Interviewer: A tyrosine sits on a helix beside the edge of a beta sheet in our target, a DUF3887 domain-containing protein from Sphingobacteriaceae.

The target sequence is MKNKIYAALCLTTLLFTATSCNVNSSYINREEDKKDAEKVADQFYELLQKKDFQKVDPLLSTKFKAATSAEKLNDYLNGALNKLGEIKSEKLDHWESKVVKGTNPSANYVLYYVVERTKYQSKETVTLTAENDQIKIQGYNVNSDGLLLDK

The starting minibinder is EEEEEELEELFKRMVKAAKKGEEFEVKPNGKRIIFSNLAPFDDDDEDDFTYKNYKKEFFKAVRKLAKKQ

In silico complex, binder last:
């Protein structure tokens, strides 16, 4: 009578220990993952083009906001506007993505844009991450000759 | 090689500047490029996906500028 109970207990214990193993699958550079990130980046660039800098906050990750005050972000965006001009268009030049599904899920995206502006062209990088099942902007980089103040 | 070690060190300095919200200037062959970054990645994890990709683009940009002689 008790032998079956002991066998079931041992099987249950083995199942619990087996289920504690990390099982993850990585998906690299999938078009569908890129499209998910592009939707957020498109909203970001739409706001920048309209100069609605105060409306950018909901698109930003917690880490972004912890590292960058609202005042610093506003100064950065206005600085780019003043030095490089208004955004006319953005074109995704290349991108990379890594989505991990499983016991330790994550998603990270890097989008590289060529941005036409009224004074200078810029090369811009938007980095994004999944936060609470939402894609958020984790970083923003602007590179242009127009950022040079002098010689 | 020696060049890659120099680029690696340069990139780590750029990451430190970016964490402070500072612009970082690189002058290969007397030509300048300025990197301006908001909210960069975590530099404690050099195997991080975003860190590695940003480093790759940094190396490419600096190498391209250095070859324009």
């Amino acid at each position: 009578m008790k032998n079956k109970i002991y066998a079931a207990l041992c099987l249950t214990t083995l199942l619990f220990t087996a289920t504690s193993c990390n099982v993850n699958s990585s998906y690299i550079n999938r078009e569908e993952d890129k499209k998910d990130a592009e939707k957020v980046a498109d909203q970001f660039y739409e706001l920048l083009q309209k100069k609605d800098f105060q409306k950018v906050d909901p698109l930003l990750s917690t880490k972004f906001k912890a590292a960058t005050s609202a005042e610093k972000l506003n100064d950065y965006l206005n600085g780019a506007l003043n030095k490089l001009g208004e955004i006319k268009s953005e074109k995704l030049d290349h991108w990379e993505s890594k989505v991990v599904k499983g016991t330790n899920p994550s998603a990270n995206y890097v989008l590289y844009y060529v941005v036409e502006r009224t004074k200078y062209q810029s090369k811009e990088t938007v980095t994004l991450t999944a936060e609470n099942d939402q894609i958020k902007i984790q970083g923003y980089n602007v590179n242009s000759d127009g950022l040079l103040l002098d010689k | 090689e020696e060049e890659e070690e120099e680029l690696e060190e340069l990139f780590k300095r750029m990451v430190k500047a970016a964490k402070k919200g500072e612009e970082f200037e690189v002058k290969p062959n007397g030509k300048r490029i300025i990197f301006s970054n908001l909210a960069p990645f975590d530099d404690d994890d050099e195997d991080d996906f975003t860190y590695k990709n940003y480093k790759k683009e940094f190396f490419k940009a600096v190498r391209k500028l250095a070859k324009k002689q």

How do they meet?

Designer: That tyrosine is the target's Tyr76. The binder's second strand runs past it, pairing with target Tyr140 and Val142, while the binder's second helix lies across the sheet. All structures and outcomes here are computed, not measured.

Interviewer: Each trial edits the best binder so far, the baseline. Which direction does predicted binding move with S36T/K60Y/K64E?

Designer: Downward. Binder Ser36 lies against target Tyr76 in the paired strand. K64E removes a like charge near target Lys123, which sounds helpful, but the variant has no reliable pose to explain the decline.

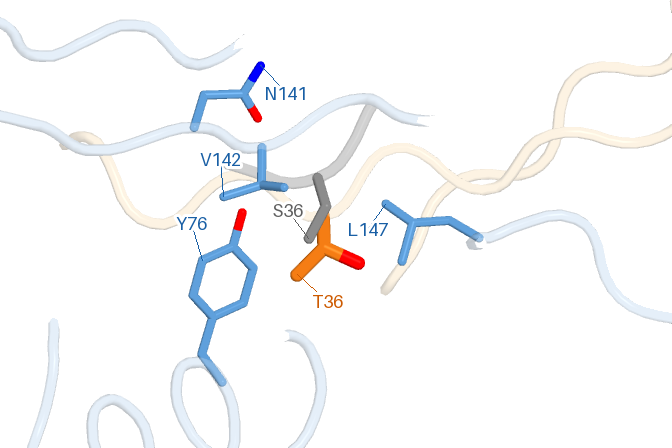
S36T beside target Tyr76, Asn141 and Val142, with the old side chain gray, the new one orange and target residues blue. Only one of the repeated predictions is pictured each time, with dashes for its possible hydrogen bonds; the text goes by what most predictions agree on, which may be fewer bonds.

Interviewer: Claim: G21E/S36N is a better predicted binder than the baseline. Agree or disagree?

Designer: Disagree; it comes out worse. Binder Gly21 only grazes target Lys72, and Ser36 is replaced again. The placement becomes uncertain, so neither edit can be singled out.

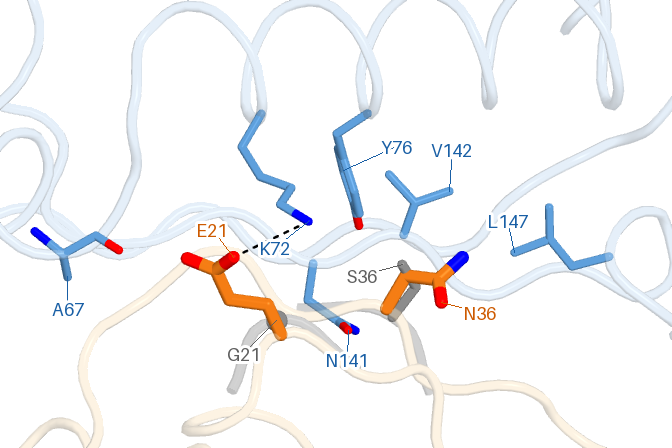
S36N and G21E with target Lys72, Tyr76 and Val142.

Interviewer: Is E23I/F49Y predicted to bind more tightly?

Designer: No, less tightly. Binder Phe49, on the second helix, covers target residues 96 to 98 and 108 to 110. Tyrosine adds a hydroxyl there, while E23I removes a charge near target Lys83. No clear pose shows which matters.

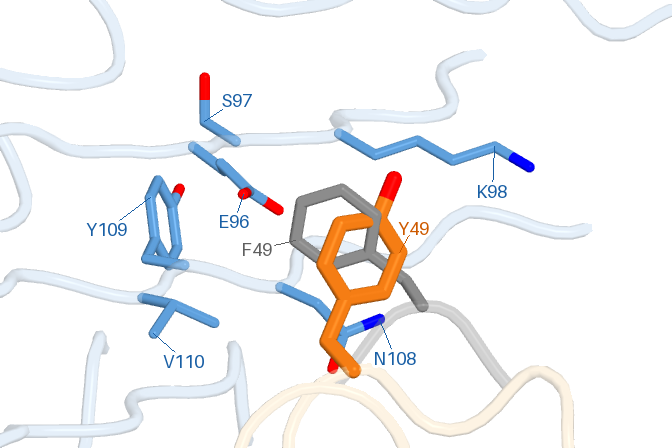
F49Y with target Glu96, Lys98 and Val110.

Interviewer: Is I34M/Y54T tolerated without loss of predicted affinity?

Designer: No, the model loses affinity. In the baseline, binder Ile34 rests on target Leu148 and binder Tyr54 hydrogen-bonds to target Asn141. Their replacements cannot be placed with confidence.

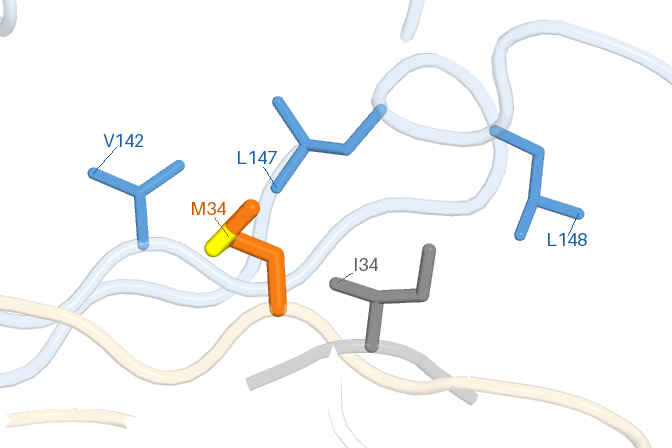
I34M, overlaid on the earlier pose, with target Leu147 and Leu148.

Interviewer: Which way does modelled binding go with L38F/A39L/F49V?

Designer: Downward, with no dependable pose. Binder Leu38 nestles among target Phe64, Thr68, Leu73 and Tyr76, with Ala39 alongside. Phenylalanine may crowd that pocket, or valine may cover too little of the sheet.

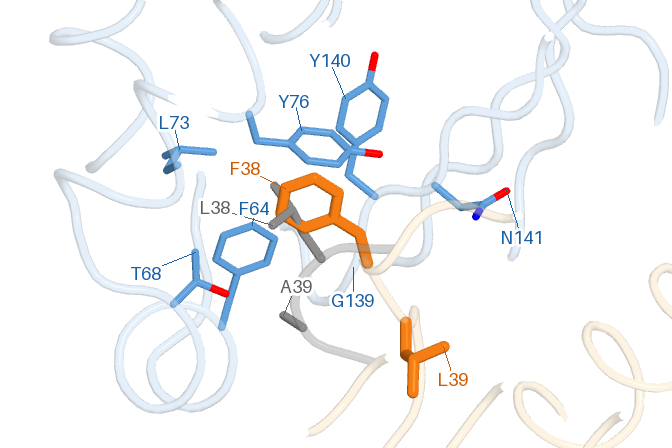
L38F and A39L, overlaid on the earlier pose, with target Phe64, Leu73 and Tyr76.

Interviewer: Claim: F49W/N53K improves predicted binding. Agree?

Designer: Agree, and it becomes the baseline. Binder Trp49 covers the same patch with a larger ring. Binder Lys53 keeps asparagine's contacts and adds a salt bridge to target Glu96. Either edit could contribute.

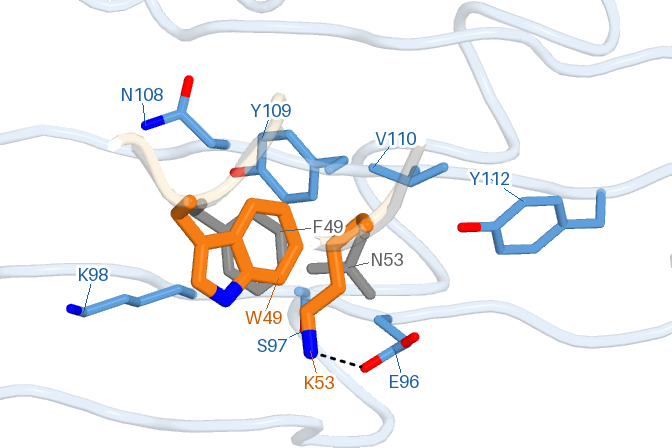
F49W and N53K with target Glu96, Val110 and Tyr112.

Interviewer: Should we expect S36Y/K53S to bind more tightly?

Designer: No, less tightly. Serine cannot make the salt bridge to target Glu96, and tyrosine adds bulk beside target Tyr76. The pose is too uncertain to separate them.

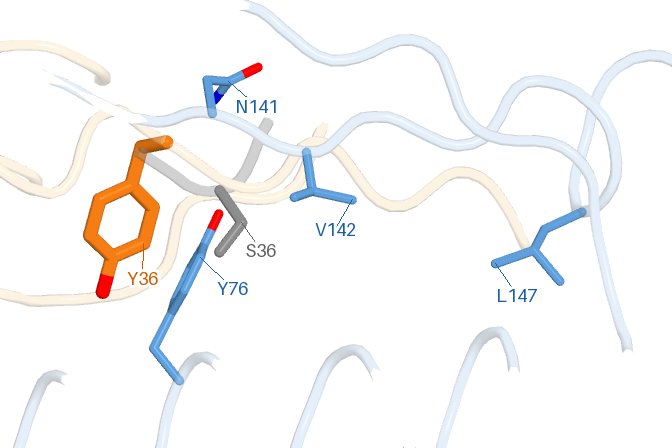
S36Y with target Tyr76, Asn141 and Val142.

Interviewer: Does S36Y/K60Q preserve computed affinity?

Designer: No, it falls. Binder Lys60 merely brushes target His94, so little contact seems at stake there, but again tyrosine comes with a second edit and no trustworthy pose.

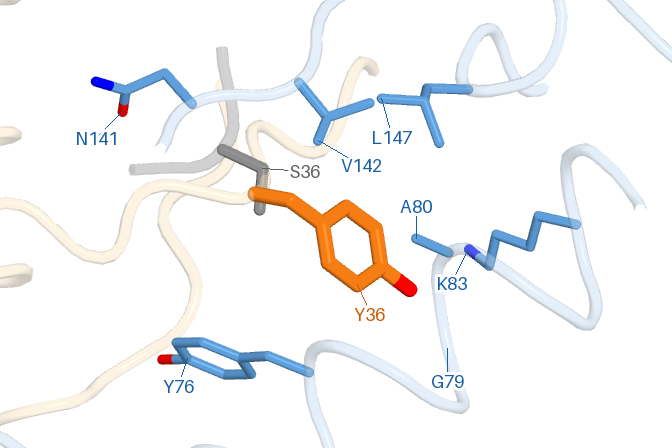
S36Y with target Tyr76, Gly79, Ala80 and Lys83.

Interviewer: Where does R32K/E57A take predicted binding?

Designer: Down. Binder Arg32 forms a salt bridge with target Asp150, and binder Glu57 hydrogen-bonds to target His94 and leans on Tyr112. Lysine keeps the charge and alanine has little reach, but the variant's placement is unresolved.

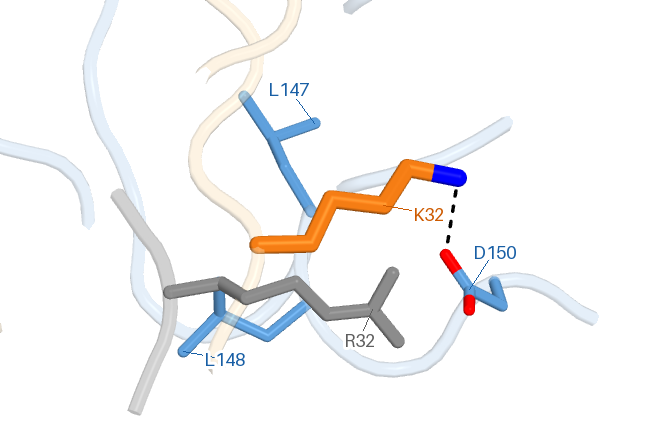
R32K with target Leu148 and Asp150.

Interviewer: Claim: N37G/A39L/Y54V is the better binder in the model. Agree?

Designer: Agree, and all three edits carry forward. The replaced side chains lose contacts with target Asn141, Phe64, Thr125 and Thr127, and the new ones hardly touch anything. However, binder Leu38 gains contact with target Leu73, and binder Pro40 with target Lys63. Perhaps trimming bulk lets the strand settle.

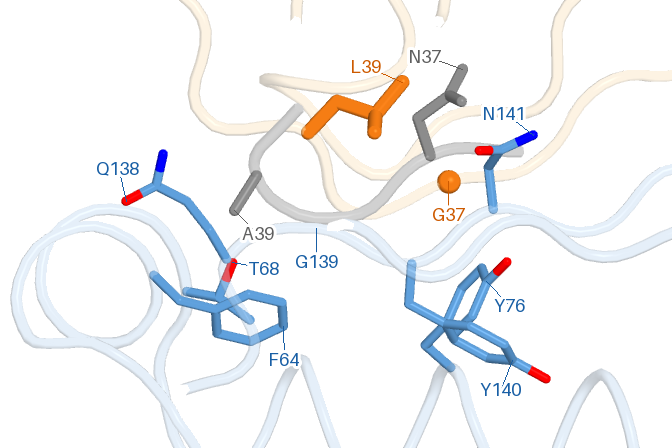
A39L and N37G with target Phe64, Tyr140 and Asn141.

Interviewer: Is G37E/E57N predicted to bind more tightly?

Designer: No, far less tightly, with no credible pose. Glutamate may crowd the strand where binder Gly37 passes target Tyr140 and Asn141, though E57N also alters the contact with target His94 and Tyr112.

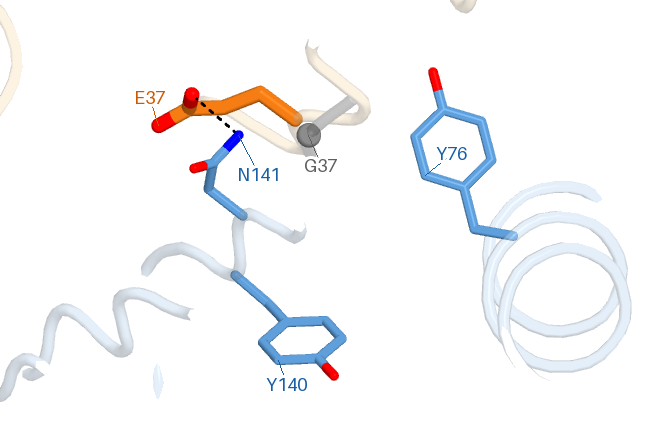
G37E with target Tyr76, Tyr140 and Asn141.

Interviewer: Is I34L/W49K tolerated without losing predicted affinity?

Designer: No, the predicted loss is large and the pose unreliable. Lysine lacks the broad face of binder Trp49, a plausible cause, but I34L also reshapes the contact with target Leu147 and Leu148.

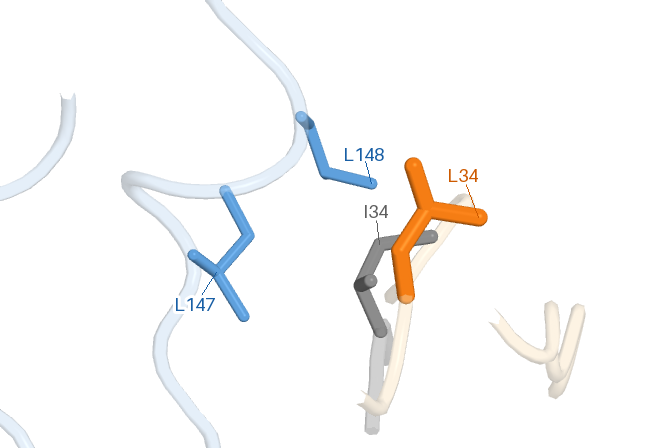
I34L, overlaid on the earlier pose, with target Leu147 and Leu148.

Interviewer: Which direction does modelled binding move with S36Y alone?

Designer: Sharply upward, making a new baseline. Binder Tyr36 keeps the strand pairing, hydrogen-bonds to the backbone of target Tyr76 and spreads over Gly79, Ala80 and Lys83. Those small glycine and alanine residues probably leave room for a ring. Binder Ile34 also gains a backbone bond to target Ser144. The earlier setbacks with S36Y may reflect its companion edits or the older baseline.

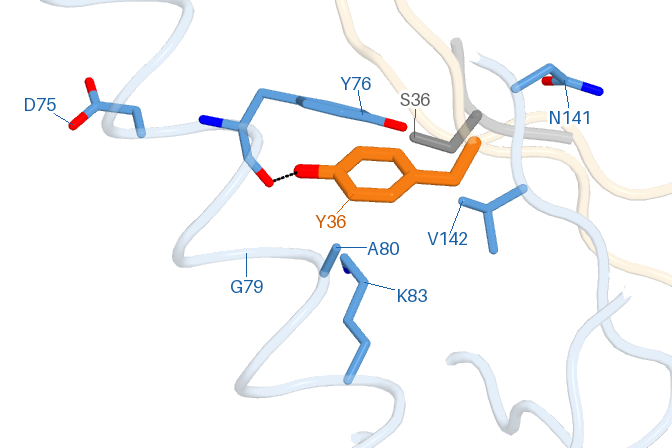
S36Y with target Tyr76, Gly79, Ala80 and Lys83.

Interviewer: Claim: W49F improves on that baseline's predicted binding. Agree?

Designer: Disagree; it's about equal, so tryptophan stays. Phenylalanine gives up target Tyr109 and Val110, but binder Thr50 picks up Val110. Either ring seems adequate.

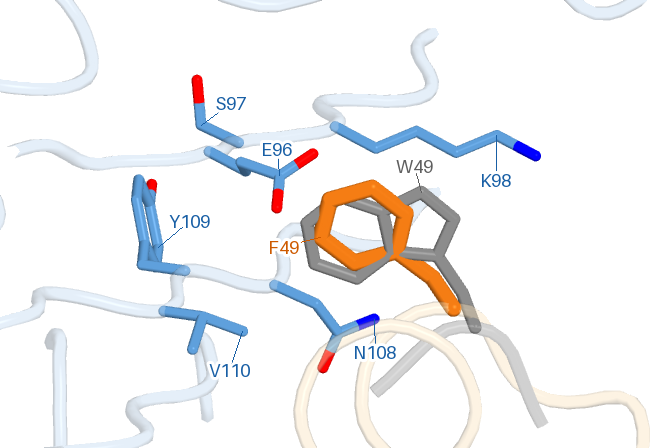
W49F with target Glu96, Tyr109 and Val110.

Interviewer: Is I34V/W49F/K53S expected to bind more tightly?

Designer: No, about as tightly, and the baseline stands. Binder Val34 keeps isoleucine's contacts. Binder Ser53 trades the salt bridge for hydrogen bonds to target Glu96 and Tyr112, suggesting the charge is dispensable here.

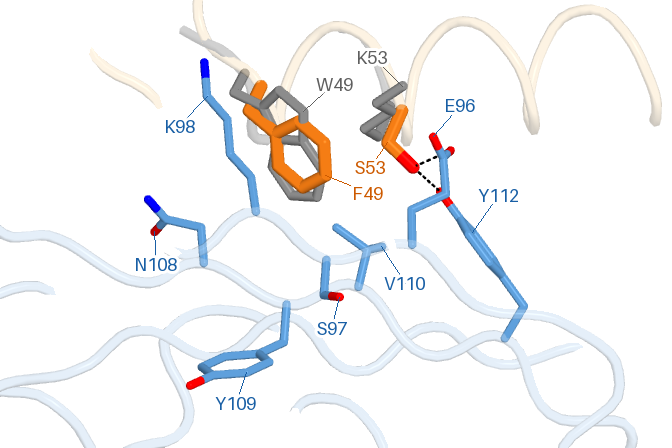
W49F and K53S with target Glu96, Val110 and Tyr112.

Interviewer: Does predicted affinity survive I33L/Y36T/T50E?

Designer: No, it drops steeply. Binder Thr36 cannot reach target Gly79, Ala80 or Lys83, the likeliest cause given what tyrosine does alone. Binder Leu33 also leaves target Asn143, while Glu50's new hydrogen bonds to target Thr127 and Gln138 fail to compensate.

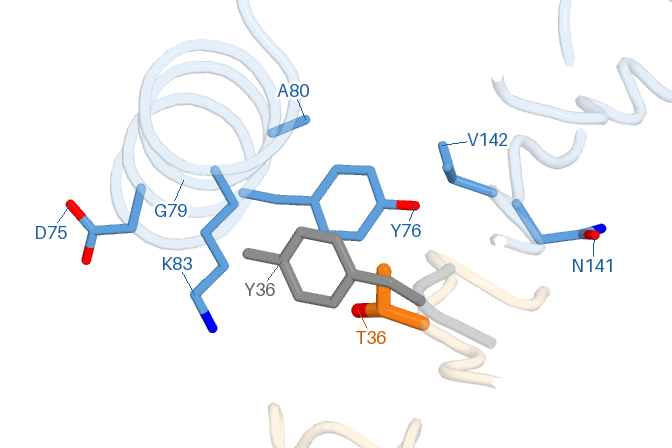
Y36T with target Tyr76, Gly79, Ala80 and Lys83.

Interviewer: Which way does computed binding go with I34Y/L39V?

Designer: Far downward. Binder Tyr34 meets target Lys151, losing Leu147 and the backbone bond to Ser144. Binder Val39 loses target Gly139 and Asn141. Both ends of the strand appear to loosen.

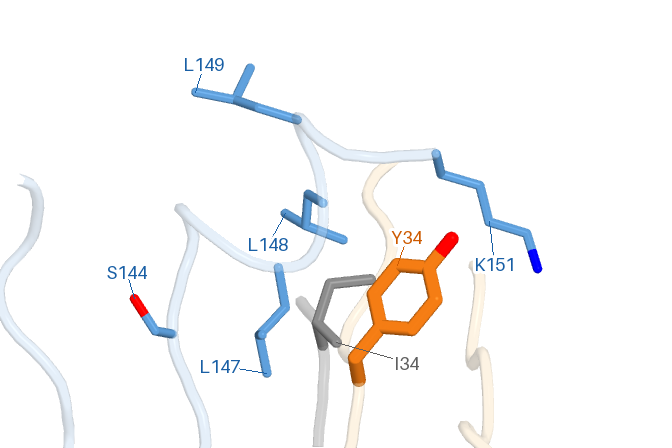
I34Y with target Ser144, Leu147 and Lys151.

Interviewer: Claim: E25V/Y36M/E57I is a better predicted binder. Agree?

Designer: Disagree; it's roughly level and isn't kept. Binder Met36 lies against target Tyr76, Lys83, Leu84 and Val142, perhaps substituting for the ring. Binder Ile57 keeps target Tyr112 without the His94 bond, and Val25 makes no lasting contact.

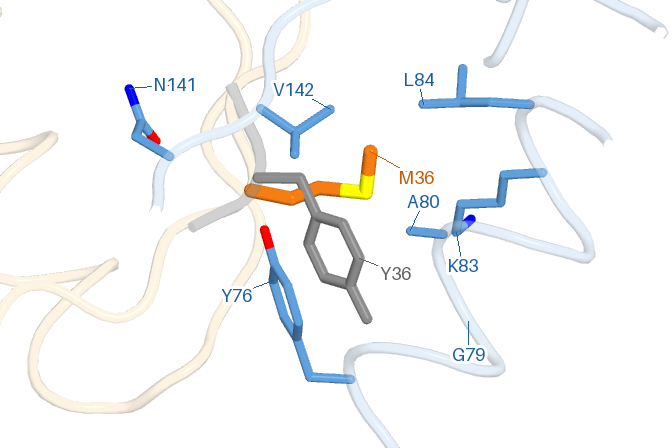
Y36M with target Tyr76, Lys83, Leu84 and Val142.

Interviewer: Is M14F/E57M predicted to bind more tightly?

Designer: Yes, more tightly, and both edits are kept. Binder Met57 rests on target Tyr112, a reasonable partner for a nonpolar chain, but loses the His94 bond. Binder Phe14, in the first helix, only skims target Asn141, as methionine does. These contacts don't explain the gain.

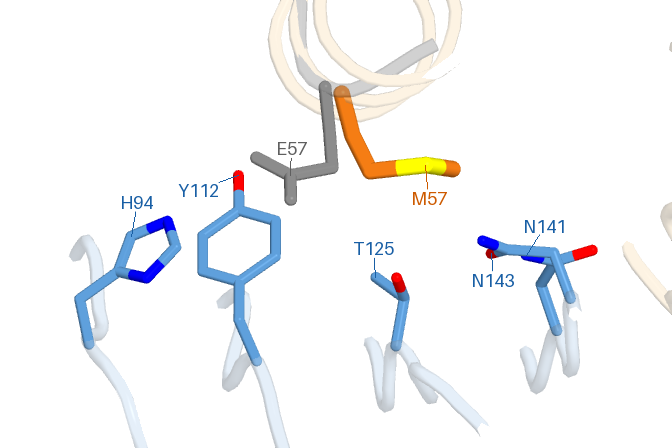
E57M with target His94 and Tyr112.

Interviewer: Which design comes out best overall?

Designer: That one, predicted to bind far better than the start. It carries M14F/S36Y/N37G/A39L/F49W/N53K/Y54V/E57M.

Its sequence is EEEEEELEELFKRFVKAAKKGEEFEVKPNGKRIIFYGLLPFDDDDEDDWTYKKVKKMFFKAVRKLAKKQ

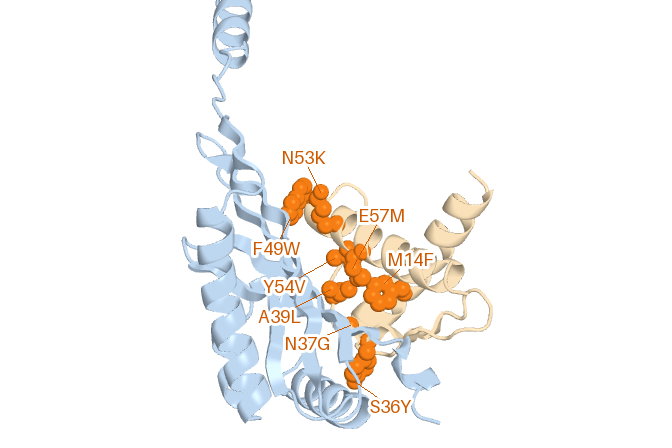
The final complex, with the target pale blue, the binder pale orange and changed side chains as orange spheres.

Interviewer: What does this target want from a binder?

Designer: The predictions favor a strand paired with target Tyr140, Val142 and Ser144. Binder position 36 wants a large side chain against the Tyr76 helix: tyrosine has the clearest support, and methionine looks workable. Leucine at 38 fills the pocket by target Phe64 and Leu73, and isoleucine or valine at 34 meets target Leu147.

On the binder's helix, they favor tryptophan or phenylalanine at 49, lysine or serine at 53 facing target Glu96, and possibly methionine at 57 against target Tyr112.

Avoid short side chains at binder position 36, tyrosine at 34, glutamate in place of glycine at 37 and loss of the ring at 49. These cautions rest mostly on combined edits, so they are less certain than the predicted gain from Tyr36.